Designing a minibinder against D-glycero-beta-D-manno-heptose-1,7-bisphosphate 7-phosphatase

How does a small protein grip a surface where charged side chains and exposed backbone lie among small nonpolar patches? Covering the patches is favorable, but every polar group taken away from water needs a new partner. That is the problem posed by this site on D-glycero-beta-D-manno-heptose-1,7-bisphosphate 7-phosphatase, which our 94-residue binder meets with its second and third helices and a trailing loop.

Target sequence: MKLIILDRDGVVNQDSDAFVKSPDEWIALPGSLQAIARLTQADWTVVLATNQSGLARGLFDTATLNAIHDKMHRALAQMGGVVDAIFMCPHGPDDGCACRKPLPGMYRDIARRYDVDLAGVPAVGDSLRDLQAAAQAGCAPWLVQTGNGRKTLAQGGLPEGTRVCEDLAAVAEQLLQEA

Starting binder: RPVRNLAAARETMAEVERLLAELGDAQGDRSASPRERHERARPLLKRLYKILVGAPELTPEERSAFADRVADGIIRMNALHTLDGGYPTYQVIV

Co-folded model of the target and the binder:
Amino acid sequence: MKLIILDRDGVVNQDSDAFVKSPDEWIALPGSLQAIARLTQADWTVVLATNQSGLARGLFDTATLNAIHDKMHRALAQMGGVVDAIFMCPHGPDDGCACRKPLPGMYRDIARRYDVDLAGVPAVGDSLRDLQAAAQAGCAPWLVQTGNGRKTLAQGGLPEGTRVCEDLAAVAEQLLQEA
Amino acid sequence: RPVRNLAAARETMAEVERLLAELGDAQGDRSASPRERHERARPLLKRLYKILVGAPELTPEERSAFADRVADGIIRMNALHTLDGGYPTYQVIV
């Protein structure tokens, strides 16, 4: 099975320091939905792994989060793209969970759900915690320079072997060329 | 002016309707686990999107209408995934 794991904010959609709290605040990044559609058409299974501490902070509820994701699924379907599943951590930084990035829990849950080894599985993020969680779980980390990605690159300390691309479209292009 | 192939369009629309019905049956089969229903839905959704992208006989309006119905299936498939999982993996409360 060809599997790719994506962060949501800063990779698929515009990131927000104020959180994405409604469908109107969710805005796809240029080329990101098209990249997912291209991967889908090439028989990739696309899965999200996202921290959503806005739930723990009381900034929105699960019904709102579902409405945000409905908007994403409908936009993707118009392009022939599919997100197969969304793994998310609803916890705040101090809740002591196992799933909040940089901990690898969501990536390990993905491996268990799909019955796959994560070795060589691309995991795309815009922040250091995305790459650390992915690497600790055994994924191949990819940094995009959208969202916080330029800041992340400039700060350094990336896991060994991290590949760097401009955006998700560039990640998809490289993966499709290598297949 | 290019003439739309109405026979091909009708045949494609009938296949899409059959696949959507099969998808609904697979996702609604309460004798199967949420994981099993998700696994059965995935290949049907893949067949549906290949038709939507690759069928020149459909108008943009027909594609968009069927794409919305495919999105309903994707949303339902993601809800099935959430029903099987613990709280770090949930997306939808059903």

Every structure and every effect on binding here comes from computation, not experiment. Each step makes substitutions in the running best, which at first is the starting binder.

Step 1. Q: Do S64M, D68I and Y90F give the target a stronger partner than the running best? A: No, a far weaker one is predicted. In the starting binder, Ser64 and Asp68 on helix 3 hydrogen-bond to target Gln78, and loop residue Tyr90 rests on target Pro90. Nonpolar replacements plausibly forfeit those side-chain bonds, but the variant cannot be placed reliably, and no single substitution can be blamed.

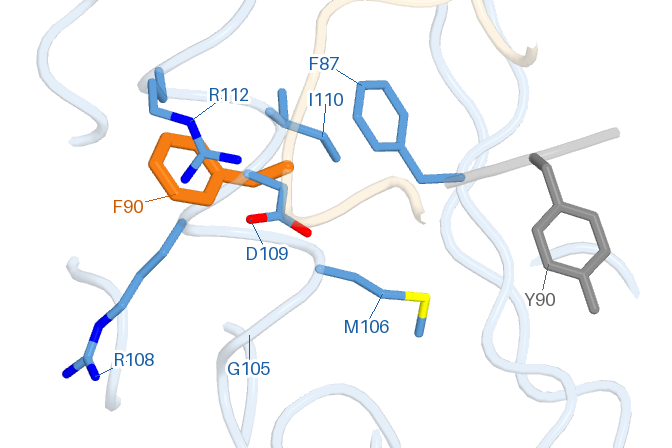
Y90F, with the variant laid onto the earlier pose, showing the old side chain in gray, the new in orange and target residues including Phe87 and Asp109 in blue. Each close-up shows one of several predicted models, with close polar atoms joined by dashes; the text goes by what most predictions agree on, which may be fewer bonds.

Step 2. Q: Would R42E, Y49F and I75Y change how the binder holds the target? A: Yes, predicted binding is far weaker. Beforehand, binder Arg42 forms a salt bridge with target Asp84, Tyr49 hydrogen-bonds to the backbone of target Thr40, and Ile75 lies against target Asp70 and His73. No dependable pose emerges afterward. Facing one acid with another is a likely cost, though the missing hydroxyl at 49 and the added bulk at 75 may also matter.

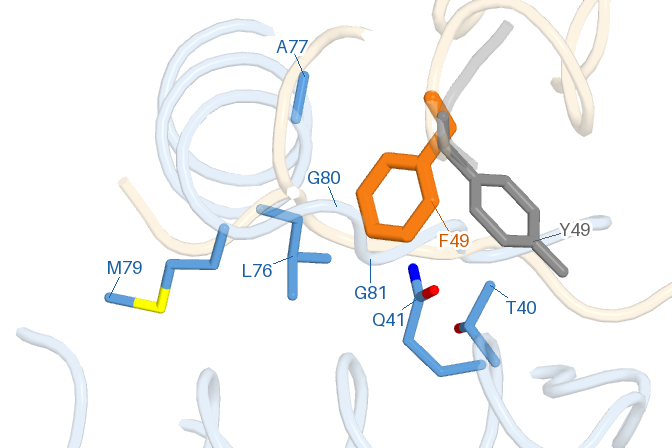
Y49F, with the variant laid onto the earlier pose, beside target Thr40, Gln41 and Gly80.

Step 3. Q: Can we make A71Y without worrying about losing binding? A: No, binding is expected to drop sharply. Binder Ala71, on helix 3, sits against target Arg74, and the tyrosine variant finds no convincing placement. This substitution stands alone, so we can infer that a space suited to a methyl group probably cannot take an aromatic ring.

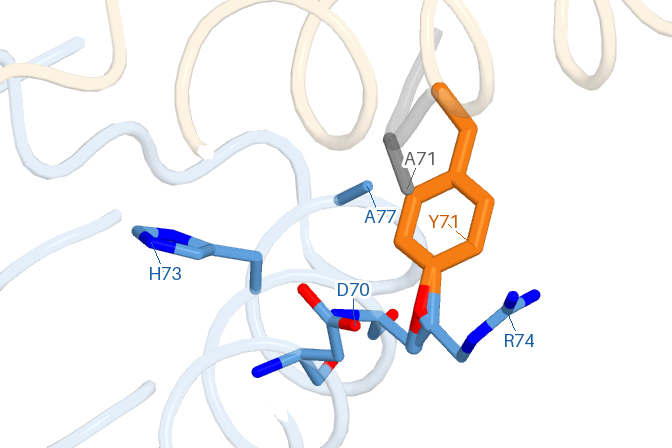
A71Y with target Asp70, His73, Arg74 and Ala77.

Step 4. Q: Does the target get a stronger partner from I75H, T89V and V92T? A: No, a much weaker one in the model. Binder His75 still meets target Asp70 and His73 and adds Asn66, while loop position 92 moves from target Asn66 to Cys97 and position 89 stays marginal. The whole pose shifts, and binder Asp84 loses its salt bridge to target Arg113. The cost may therefore be spread across the interface.

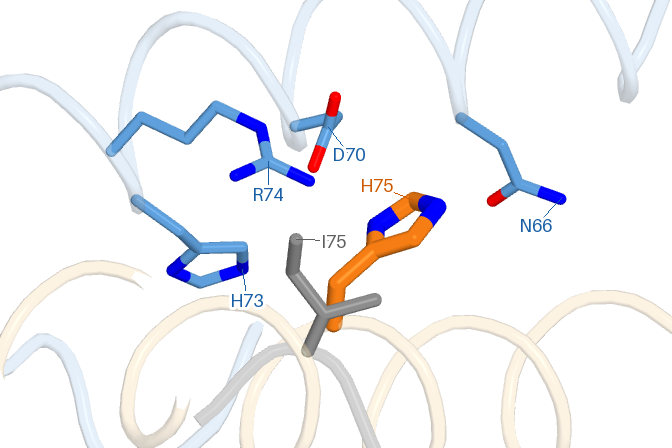
I75H with target Asn66, Asp70, His73 and Arg74.

Step 5. Q: Would I93A leave the design binding any differently? A: Yes, it is predicted to bind more strongly, and it becomes the running best. Binder Ile93, near the end of the loop, only grazes target Asn66, and alanine makes no lasting contact. The contacts do not explain the gain.

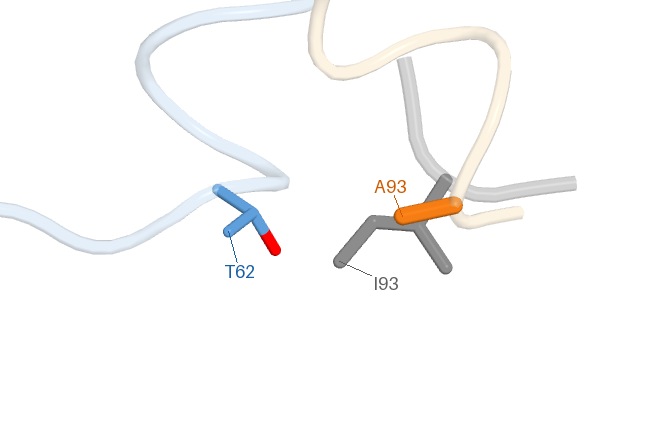
I93A with target Thr62.

Step 6. Q: Can we introduce D68H, Y87L and Y90L without sacrificing binding? A: No, a large loss is predicted. Binder Asp68 hydrogen-bonds to target Arg74 and Gln78, whereas histidine merely brushes them, and binder Ser64 loses its bonds to that glutamine too. The new loop leucines settle on target Met88 and Thr62, but this packing apparently cannot make up for the lost polar network.

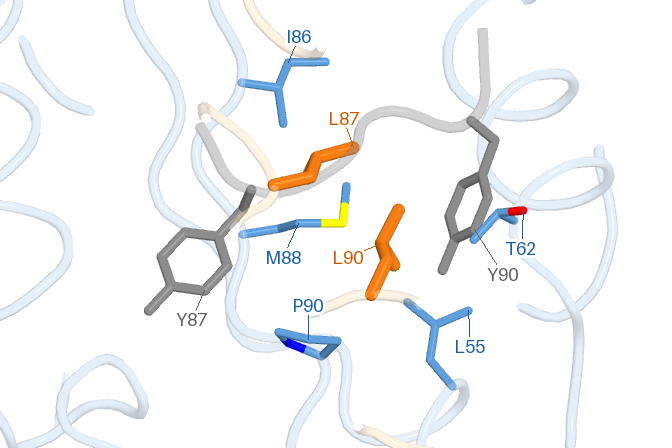
Y90L and Y87L, with the old binder laid onto the new pose, near target Thr62, Met88 and Pro90.

Step 7. Q: Do H38Y, A67W and I74T make a stronger partner than the running best? A: No, the computed binding is far weaker. Binder position 38 trades hydrogen bonds with target Arg113 and the Asp84 backbone for bonds with the Asp84 and Tyr114 side chains. Binder Trp67 spreads beyond target Gln78 to Ala77 and Gly80, while Thr74 lacks isoleucine's contact with target Val82. Lost backbone pairing, crowding and lost nonpolar packing are all possible causes.

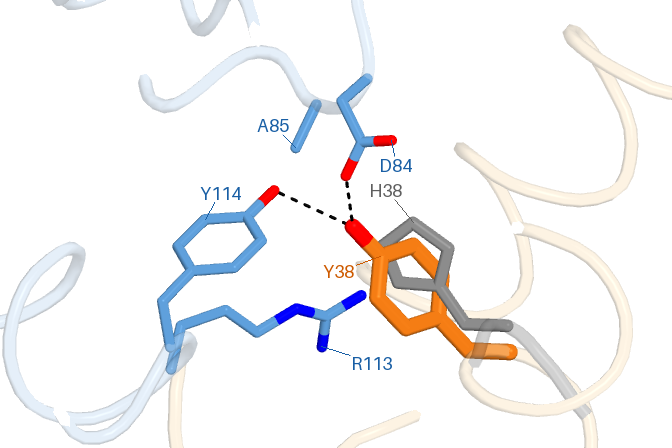
H38Y with target Asp84, Ala85, Arg113 and Tyr114.

Step 8. Q: Would A67Y, I75N and T89H alter binding? A: Yes, it is predicted to weaken greatly. Binder Ile75 lies across target Asp70, His73 and Arg74, but asparagine keeps only Asp70, adding a hydrogen bond. Binder Tyr67 reaches target Ala77, His89 meets target His91, and binder Asn78 switches its bond from the target's Val83 backbone to His73. The new contacts seem a poor exchange for the original fit.

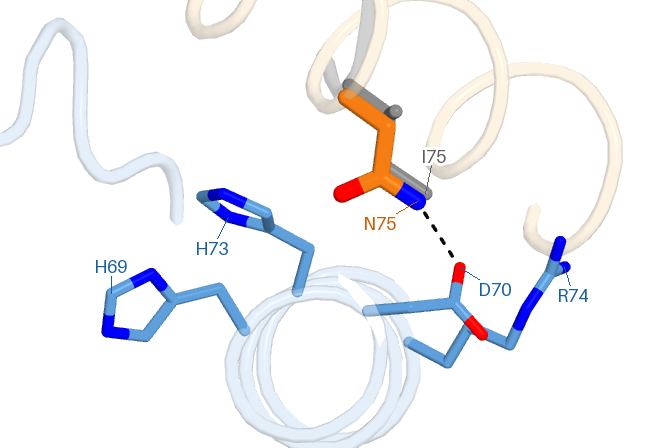
I75N with target His69, Asp70, His73 and Arg74.

Step 9. Q: Is N78H safe to make if we want to keep binding? A: No, binding is expected to drop. Binder Asn78, on helix 3, hydrogen-bonds to the backbone of target Val83. Histidine keeps that bond and adds packing against target His73, Val83, Ala85 and Ile86. The contacts alone do not account for the loss, though the ring may be awkward to bury.

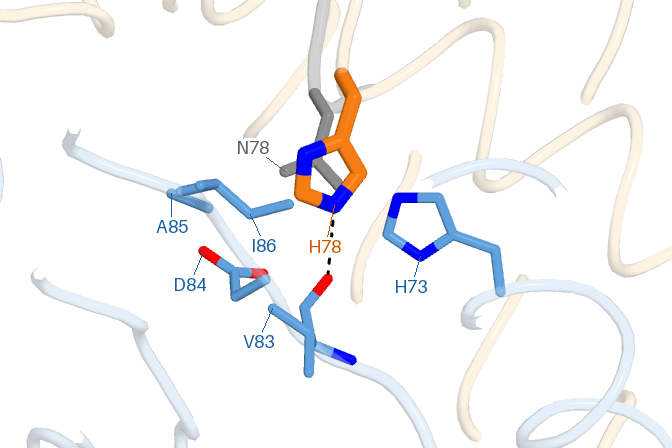
N78H with target His73, Val83, Ala85 and Ile86.

Step 10. Q: Do L45I, Y49L and D68E offer the target a stronger partner? A: Yes, a stronger one is predicted, and all three join I93A in the running best. On helix 2, binder Ile45 gains a contact with target Val82. Leu49 gives up tyrosine's bond to target Thr40, but covers target Gly80, Gly81 and Val82 and bonds through its backbone to Gln41. Nearby, binder Lys46 gains hydrogen bonds to target Trp44 and Thr45, while Lys50 leaves target Asp43 for the Gln41 backbone. On helix 3, Glu68 keeps the bond to target Gln78 and forms a salt bridge with Arg74, probably thanks to its longer reach. The substitutions share the credit.

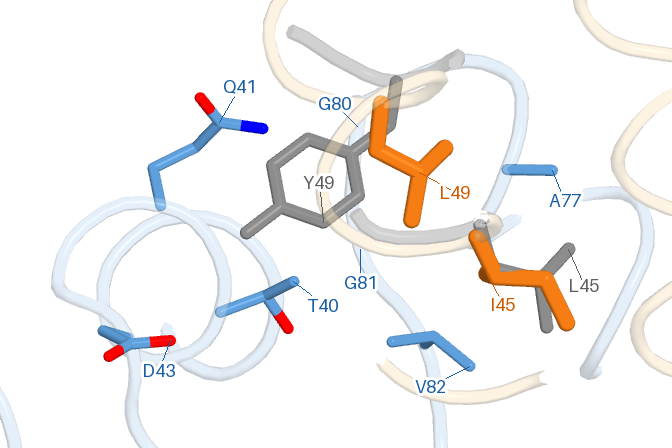
Y49L and L45I with target Thr40, Gln41, Gly80, Gly81 and Val82.

Step 11. Q: Would Y87V make any difference to binding? A: No, essentially none is predicted, so the running best stays. Binder Tyr87 skims target Met88, and valine just reaches target Cys99 and Asp109. The ring appears to contribute little at this loop position.

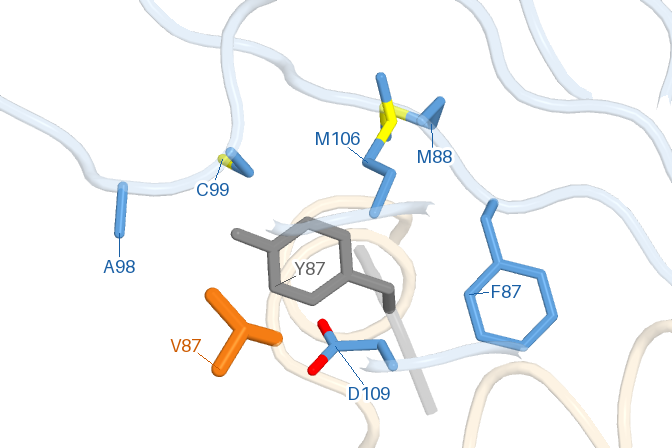
Y87V with target Met88, Cys99 and Asp109.

Step 12. Q: Can we use Y87Q without losing binding? A: Yes, predicted binding holds steady, though the substitution is not kept. Glutamine trades a faint contact with target Met88 for one with Phe87, and binder Thr89 comes to rest on target Cys99. Position 87 seems to accept polar and nonpolar side chains.

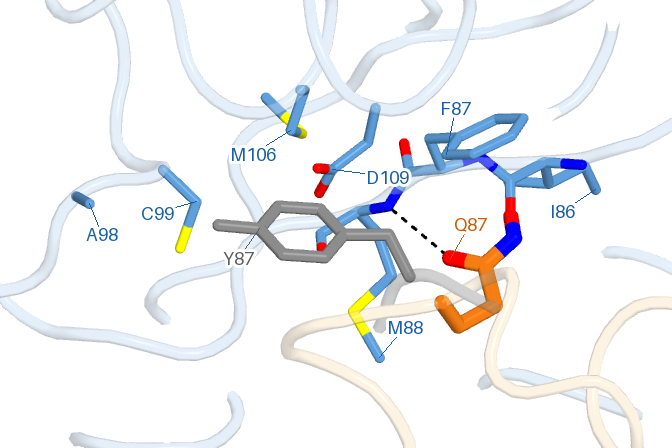
Y87Q with target Phe87, Met88 and Cys99.

Step 13. Q: Is the binder a stronger partner with R42K, I45M and Y87R? A: No, it is modelled as a weaker one. Binder Lys42 keeps the salt bridge to target Asp84 but lacks arginine's packing on Tyr114, and Met45 loses hold of target Val82. Binder Lys46 also releases target Thr45 and Asp43, the latter passing to binder Lys50. Binder Arg87 pairs with target Asp109 but approaches the positive Arg112. A looser fit along helix 2 is one reasonable reading.

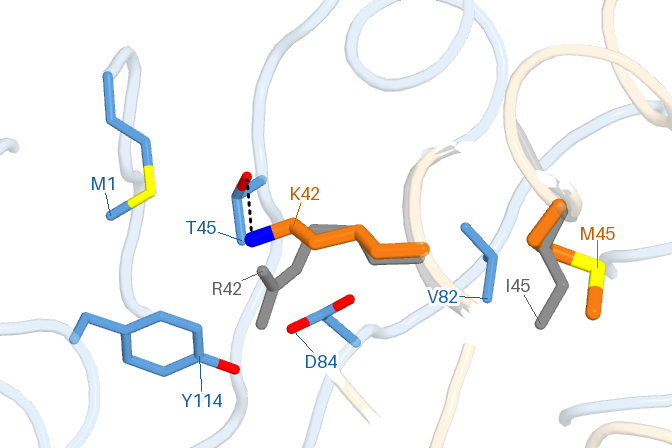
R42K and I45M with target Val82, Asp84 and Tyr114.

Step 14. Q: Would the design bind any differently with R35D? A: No, predicted binding is about the same, and Arg35 stays. This helix 2 arginine bonds to the backbone of target Arg113 despite their like charges. Aspartate forms a salt bridge with it instead, while binder His81 slips off target Ala85. The gains and losses may cancel.

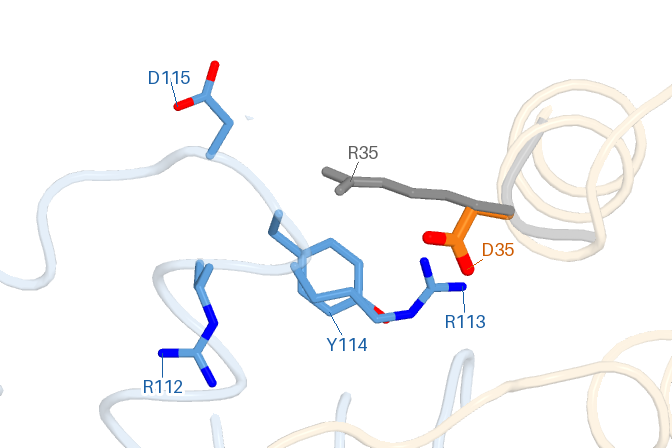
R35D with target Arg112, Arg113, Tyr114 and Asp115.

Step 15. Q: Can we make H81I at no cost to binding? A: Yes, binding is expected to hold, and the running best is unchanged. Binder His81, on helix 3, touches target Ala85 and Phe87 and hydrogen-bonds to Arg113 and the Ile86 backbone. Isoleucine keeps only the Ala85 contact, while binder Thr89 takes up target Phe87. Perhaps histidine's bonds only just repay the cost of leaving water.

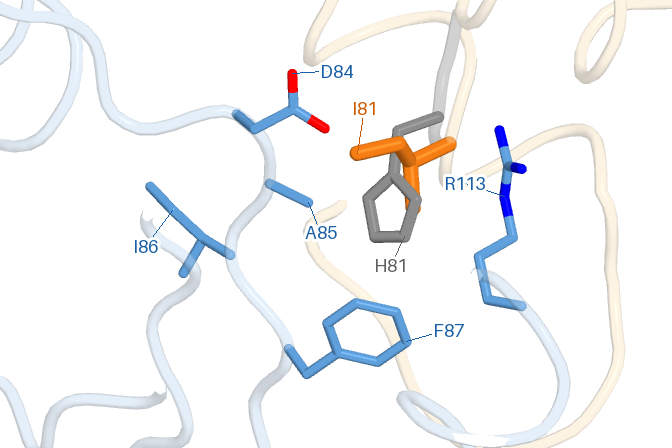
H81I with target Ala85, Ile86, Phe87 and Arg113.

Step 16. Q: Does E39D give the target a stronger partner? A: No, an equivalent one is predicted, and it is not carried forward. Binder Glu39, on helix 2, hardly reaches target Arg113, whereas aspartate forms a salt bridge with it. Competition from water may leave that pair worth little.

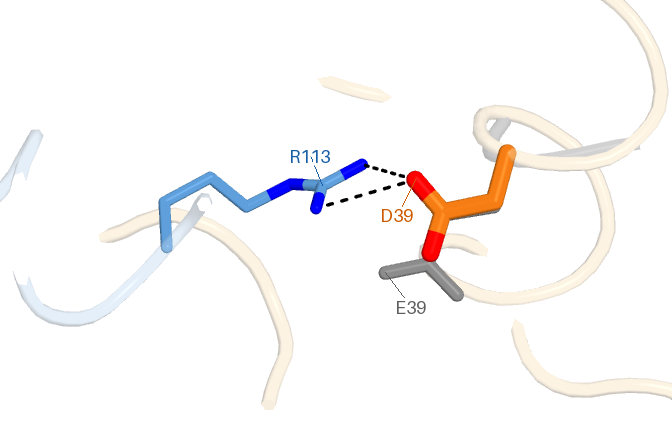
E39D with target Arg113.

The best design overall comes from step 10. It carries L45I, Y49L, D68E and I93A, and is predicted to bind far better than the start.

Final binder: RPVRNLAAARETMAEVERLLAELGDAQGDRSASPRERHERARPLIKRLLKILVGAPELTPEERSAFAERVADGIIRMNALHTLDGGYPTYQVAV

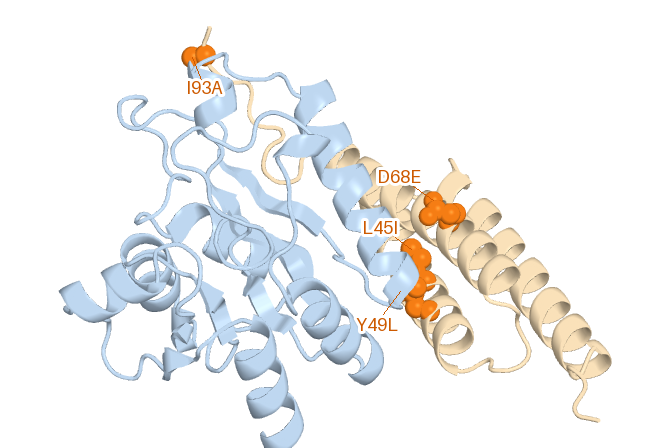
The final complex, with the target pale blue, the binder pale orange and side chains that differ from the start as orange spheres.

What, then, does this target want? On binder helix 2, the predictions favor His38 and Arg42 facing target Asp84, with the branched nonpolar Ile45 and Leu49 over target Val82. On helix 3, they favor Ser64 and an acid at 68, glutamate in the best design, to engage target Gln78 and Arg74. They also favor small alanines at 67 and 71, isoleucines at 74 and 75 against target His73, and a compact asparagine at 78 for the target's backbone. Of these preferences, only those at 71 and 78 rest on single substitutions.

Binder positions 35, 39, 81 and 87 tolerate the replacements tried alone, and alanine is preferred to isoleucine at 93. The predictions argue against rings at 71 and 78 and, less certainly, against bulk at 67, polar or aromatic residues at 75, an acid at 42 or loss of the acid at 68. An extra salt bridge or a wider contact does not by itself mean stronger predicted binding.